The site on Escherichia coli alpha-galactosidase posed a problem of mixed chemistry. Its helical face set acidic and basic side chains among small nonpolar patches, with a strand and a loop alongside. A binder had to cover this surface while compensating polar groups for the water they lost. The binder here was a 120-residue nanobody, and residues are numbered sequentially along each chain, not by an antibody scheme. All structures and binding outcomes were computed predictions, and none was measured experimentally.

Target sequence: MMSAPKITFIGAGSTIFVKNILGDVFHREALKTAHIALMDIDPTRLEESHIVVRKLMDSAGASGKITCHTQQKEALQDADFVVVAFSDWRL

Starting nanobody: QVQLQESGGGLVQPGGSLRLSCAASGLPSSIYSTSWYRQAPGKERELVATTRPLLGTTQYADSVKGRFTISRDNAKNTVSLQMNSLKPEDTAVYYCNLLEFRGGGAEEYWGQGTQVTVSS

Predicted starting complex, target first:
């Protein structure tokens, strides 16, 4: 039995982007156990993103855990996949 | 390790009240978002109430506004959901959910659920 993959979103305050990517991810049964790590430098955006991602995972029948991070190092630790929101690179 | 235990569920008549409690153990910090979710048979789990300490807001599902109140007791490290004017449509398993911030991160925690049944 394989351990659950970790998928880390950098710039997770881009909630529409995260929702769209996770919608595609959860079409794959093997990814429905994935740990979803949400990273953004603004923790208030993470509170909102958590609510949206929890609803998406419940609707998709995804059983993985959700973690939130304001530090990139923790978010990236042991990540199997990393997704970066383009809009957070404008600075 | 954080553990959540819900209590206070039961059978109640329409129009009645119940108070659910969620006791948290293993929490070294007092900063966390707390939510109550519910799931009725054959339905998706839905958000009922949430408090978001970093945004400073509290939100309720439209179906429970004015009837339910989420609150926190720091002395007992518990979160409560006061449910008034209960309707048969409120019948569900109610789950406590915590997002606990530690340093630069937060983890999500769930309780095991408590059954609420509203029936004459």

In the starting model, the nanobody's CDR1 and CDR2 met the target helix around E47, its framework lay against target I51, R54, D58 and S59, and its CDR3 ran along target I66 to T70. Each mutant was compared with the parent sequence, meaning the best design up to that point. All mutations were in the nanobody.

## Mutant 1: L99->F

L99, in CDR3, packed against target H50 and C68, between the helix and the strand. With phenylalanine there, predicted binding was about the same, and the parent sequence was kept. The ring retained both contacts and reached target I66 and T67, while binder F101 picked up target L46 and C68. However, binder R52 lost its packing on target E47, G104 a hydrogen bond to target T70, and E108 its packing on target I66. The gains and losses may have cancelled.

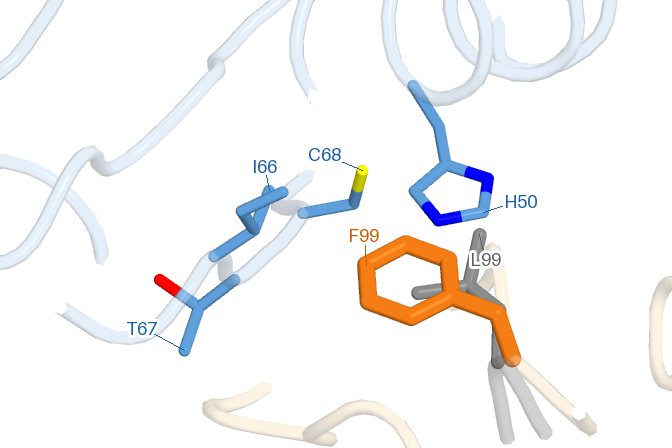
L99->F beside target H50, I66, T67 and C68, with the old side chain in gray, the new one in orange and target residues in blue. These views use one predicted model apiece and draw its polar contacts as dashes; the text follows the consensus of the predictions, so the two can differ.

## Mutant 2: R52->Y

R52, in CDR2, lay against target E47 and formed a salt bridge with target E48. The tyrosine mutant was expected to be a much weaker binder and was set aside. No reliable bound arrangement emerged. Removing a positive charge beside two glutamates was a plausible cause, though a rigid ring may also have fitted poorly where a flexible chain had been.

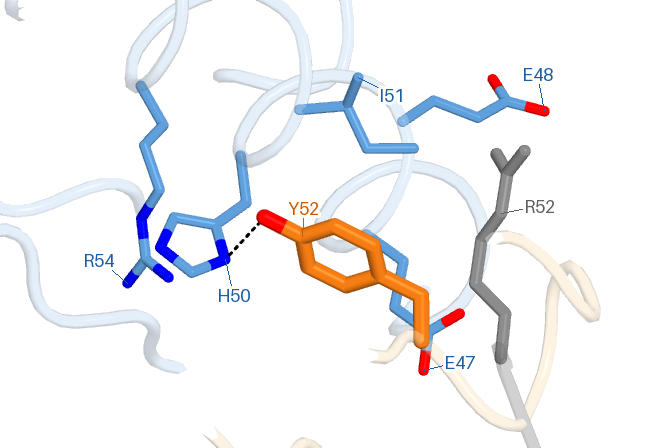
R52->Y with target E47, E48, H50, I51 and R54.

## Mutant 3: L54->N

Binder L54, in CDR2, covered target P43, T44 and E47 and hydrogen-bonded to E47 through its backbone. Asparagine gave what was expected to be a far weaker binder, so leucine stayed. The mutant could not be placed on the target with confidence. A small polar amide probably offered too little packing surface for the proline ring and the nonpolar parts of its neighbours.

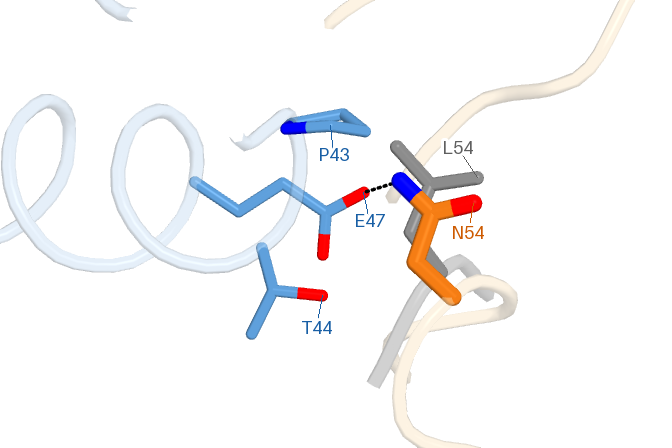
L54->N with target P43, T44 and E47.

## Mutant 4: P53->V

P53, also in CDR2, only grazed target E47. The valine mutant was expected to be a stronger binder and became the parent sequence. The backbone at position 53 now formed a hydrogen bond with E47. Proline has no amide hydrogen to donate, so the benefit likely came from freeing a backbone NH beside the carboxylate, more than from the valine side chain itself.

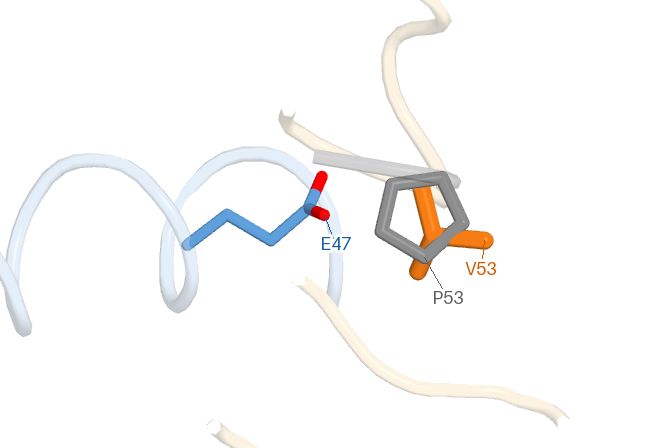
P53->V with target E47.

## Mutant 5: L99->F

In the parent sequence carrying V53, binder L99 still rested on target H50 and C68. Phenylalanine again left the expected binding essentially unchanged and was not adopted. This time the ring simply touched the same two residues as leucine. The position appeared to accept either hydrophobic side chain without rewarding the extra bulk.

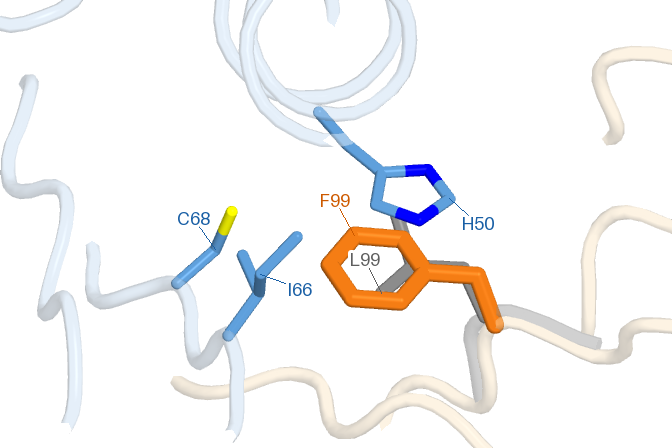
L99->F with target H50, I66 and C68.

## Mutant 6: L54->Y

In the current parent sequence, binder L54 packed on target P43 and E47 and kept its backbone hydrogen bond to E47. Tyrosine was expected to make the nanobody a stronger binder, and it was carried forward alongside V53. It preserved those contacts and also covered target T44. A broad, flat ring probably suited this stretch of helix, since aromatic faces pack well against proline and the methylene groups of glutamate.

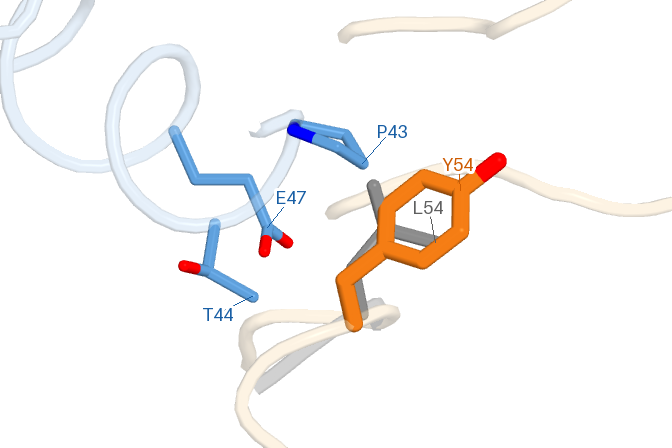
L54->Y with target P43, T44 and E47.

## Mutant 7: S33->T

S33, in CDR1, formed a hydrogen bond with target E47. A weaker binder was expected from the change to threonine, and serine was retained. T33 still made the hydrogen bond, so the contacts did not explain the decline. The added methyl group may have crowded its surroundings or altered the loop's preferred shape.

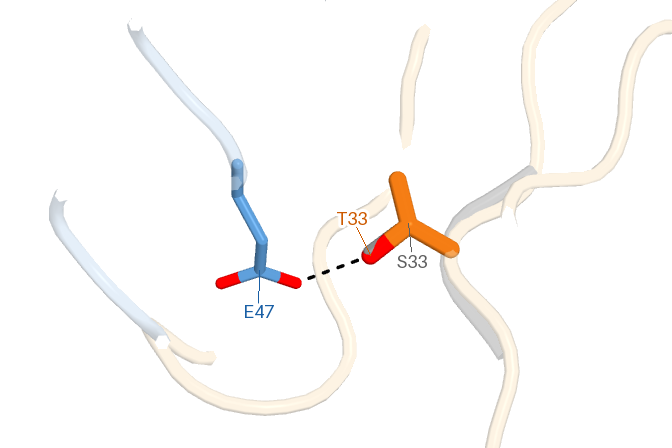
S33->T with target E47.

## Mutant 8: Y54->H

Binder Y54 lay across target P43, T44 and E47, with its backbone bonded to E47. The histidine mutant was expected to bind about as well, which left the parent sequence in place. H54 kept all these contacts and added a side-chain hydrogen bond to E47, for no net benefit. That suggested that ring packing mattered more here than an extra polar contact.

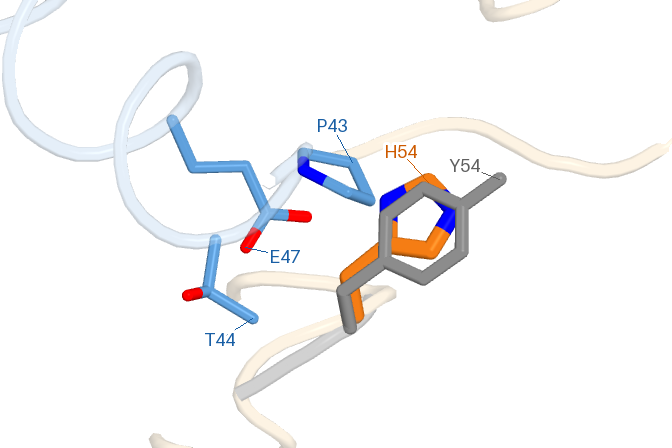
Y54->H with target P43, T44 and E47.

## Mutant 9: E108->M

E108, in CDR3, packed against and hydrogen-bonded to target H50, and formed a salt bridge with target R54. With methionine, the nanobody was expected to be a much weaker binder, and the mutation was dropped. The prediction did not settle on a trustworthy complex. Methionine has similar reach but no charge and little capacity for hydrogen bonding, so it probably left both target residues without their polar partner.

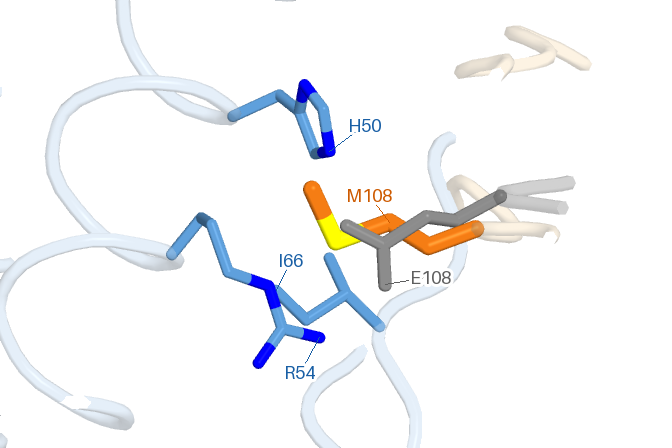
E108->M laid onto the parent's pose, with target H50, R54 and I66.

## Mutant 10: A106->E

A106, in CDR3, paired with target C68 through a hydrogen bond between the two backbones. Glutamate was expected to yield a considerably weaker binder and was not kept. E106 only brushed target T67 and C68, and the pairing was gone, as was the backbone bond from binder G104 to target T70. Binder F101 gained packing on target L46 and binder E107 a salt bridge with target K65, but these did not compensate. The longer, charged side chain seemed to have pulled the loop out of alignment with the strand.

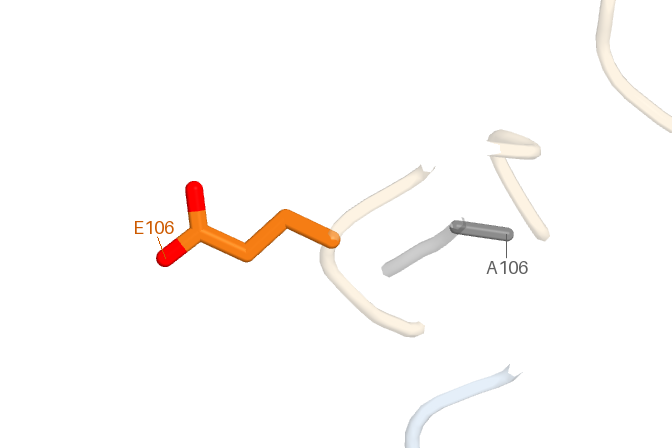
A106->E with the old binder laid onto the new pose, where no target residue was close enough to draw.

## Mutant 11: G105->T

G105, in CDR3, made only glancing contact with target C68, H69 and E74. The threonine mutant was expected to be a stronger binder, and it took over as the parent sequence, with V53 and Y54 retained. T105 both packed against target H69 and hydrogen-bonded to it, although binder R52 lost its packing on target E48. The new contacts with the histidine likely explained the gain. Threonine's preference for an extended backbone may also have steadied the segment between G104 and A106.

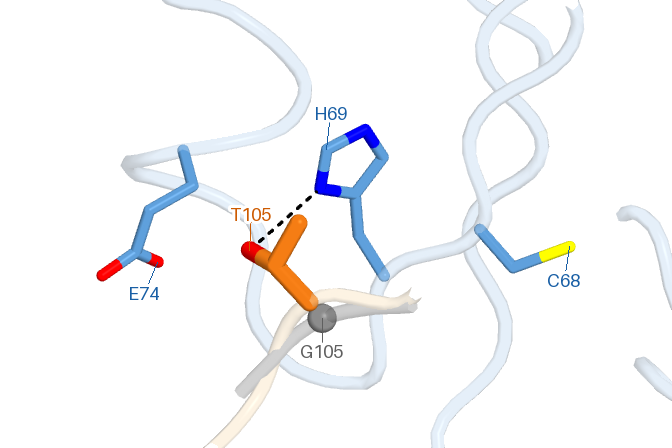
G105->T with target C68, H69 and E74.

## Mutant 12: L99->R

Binder L99 continued to pack on target H50 and C68. Arginine at this position was expected to make a far weaker binder, so the parent sequence stood. No dependable binding geometry was found. As leucine and phenylalanine had both been accommodated, the likely trouble was a positive charge in a partly buried spot, not far from target R54.

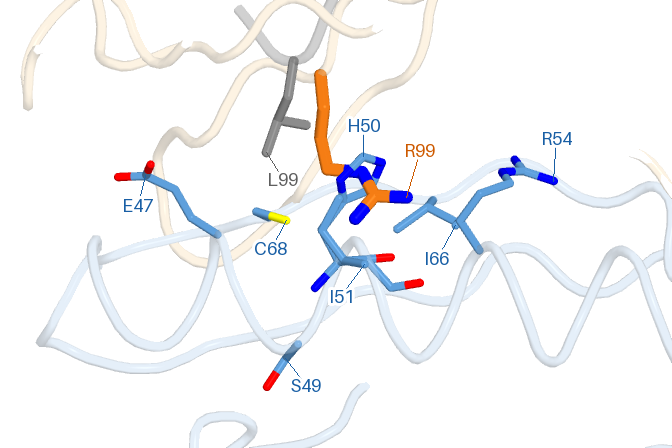
L99->R laid onto the parent's pose, with nearby target residues including H50, R54, I66 and C68.

## Mutant 13: Y54->F

Binder Y54 still covered target P43, T44 and E47. Removing its hydroxyl made no appreciable difference to predicted binding, and tyrosine remained. F54 reproduced the packing and the backbone hydrogen bond to E47. Together with the histidine mutant, this pointed to the ring as the useful part of the side chain.

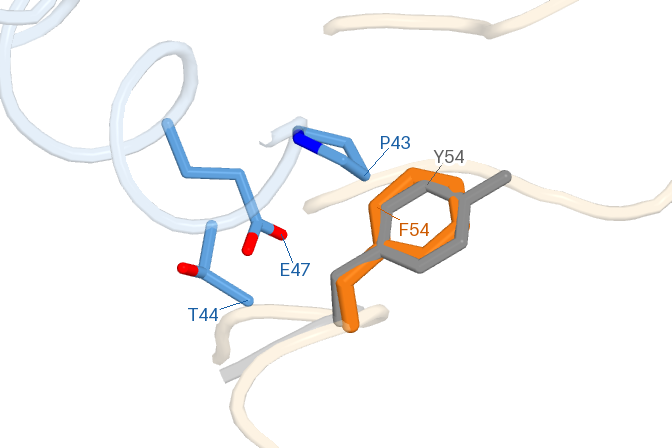
Y54->F with target P43, T44 and E47.

## Mutant 14: Y54->D

Aspartate replaced the same CDR2 tyrosine, which rested on target P43, T44 and E47. This mutant was expected to be a much weaker binder and was discarded. D54 held no consistent contact with the target. Binder L55 also lost its backbone bond to target E47, and binder R45 its packing on target D58. Like asparagine, aspartate probably lacked the necessary packing surface, and its charge would also have been repelled by target E47 and E48.

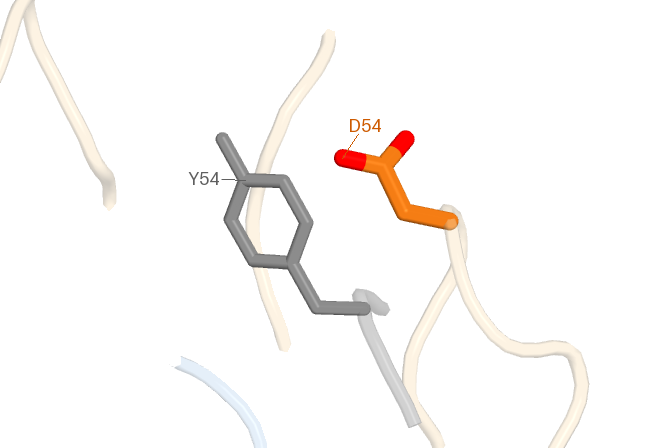
Y54->D with the old binder laid onto the new pose and no target residue near enough to be drawn.

## Mutant 15: E108->Q

Binder E108 engaged target H50 by packing and a hydrogen bond, and target R54 by a salt bridge. Glutamine was expected to leave the nanobody a far weaker binder, and glutamate was kept. As with methionine, the modelled complex was too uncertain to interpret. Glutamine has nearly the same shape as glutamate and can still hydrogen-bond, which implicated the negative charge as the feature this position needed.

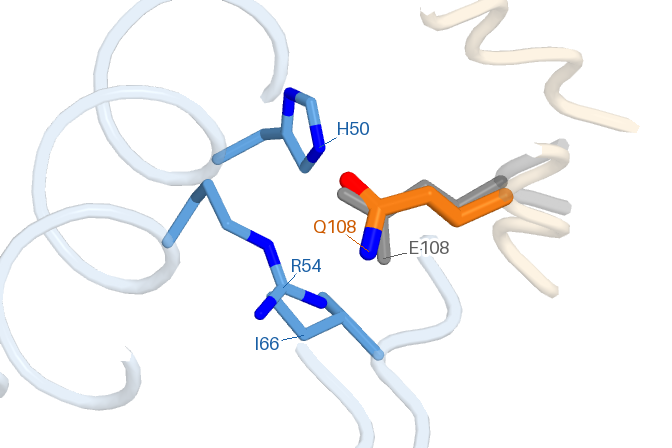
E108->Q laid onto the parent's pose, with target H50, R54 and I66.

## Mutant 16: N97->E

N97, at the base of CDR3, was only marginally in touch with target H50. The glutamate mutant was expected to be a comparable binder and did not replace the parent sequence. E97 formed a hydrogen bond with H50, and binder E108 gained packing on target I66. Since E108 already partnered that histidine, a second carboxylate may have earned no more than it cost to shed its water.

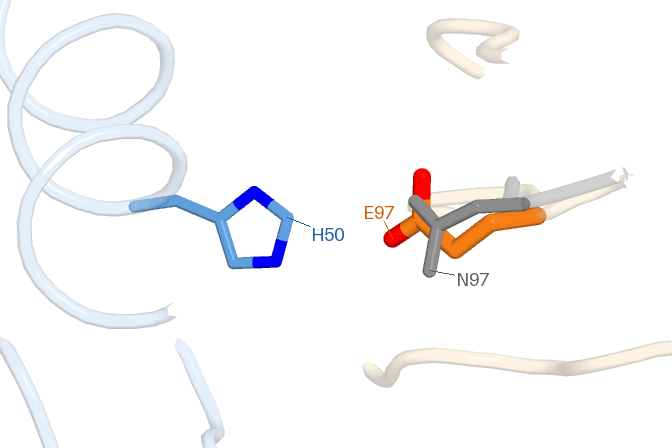
N97->E with target H50.

## The resulting design

The best design carried P53->V/L54->Y/G105->T. It was expected to be a much stronger binder than the starting nanobody, and its interface was predicted with confidence.

Final nanobody: QVQLQESGGGLVQPGGSLRLSCAASGLPSSIYSTSWYRQAPGKERELVATTRVYLGTTQYADSVKGRFTISRDNAKNTVSLQMNSLKPEDTAVYYCNLLEFRGGTAEEYWGQGTQVTVSS

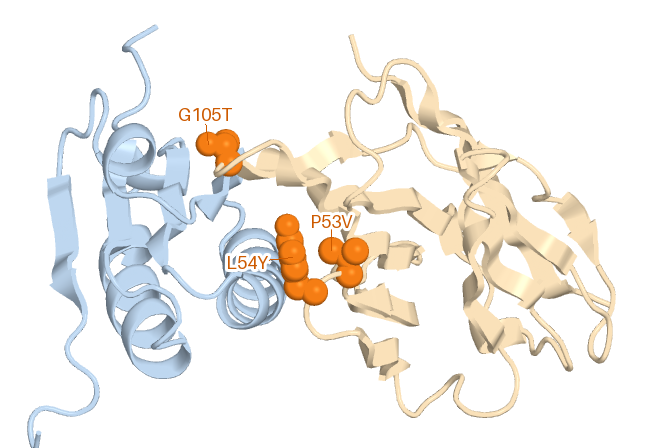
The whole final complex, with the target in pale blue, the binder in pale orange and the side chains that differ from the start as orange spheres.

## What the predictions favored

Around target E47, the predictions favored hydrogen-bond donors: the hydroxyl of binder S33 and the backbone of binder residues 53 to 55, with valine preferred to proline at 53. Binder position 54 was best filled by a ring over target P43 and T44, whether tyrosine, phenylalanine or histidine. Arginine was preferred to tyrosine at binder position 52, although its salt bridge was absent from the final model.

In CDR3, they favored leucine or phenylalanine at 99 against target H50 and C68, and a negative charge at 108 facing target H50 and R54. Small residues at binder 104 and 106 paired with the backbone of target T70 and C68, while threonine at 105 engaged target H69. The framework residues Y37, E44, R45, L47 and W110 completed the interface along target I51 to S59, but were never varied.

The changes to avoid, by these predictions, were asparagine or aspartate at binder position 54, tyrosine at 52, arginine at 99, glutamate at 106, a neutral side chain at 108 and, less severely, threonine at 33.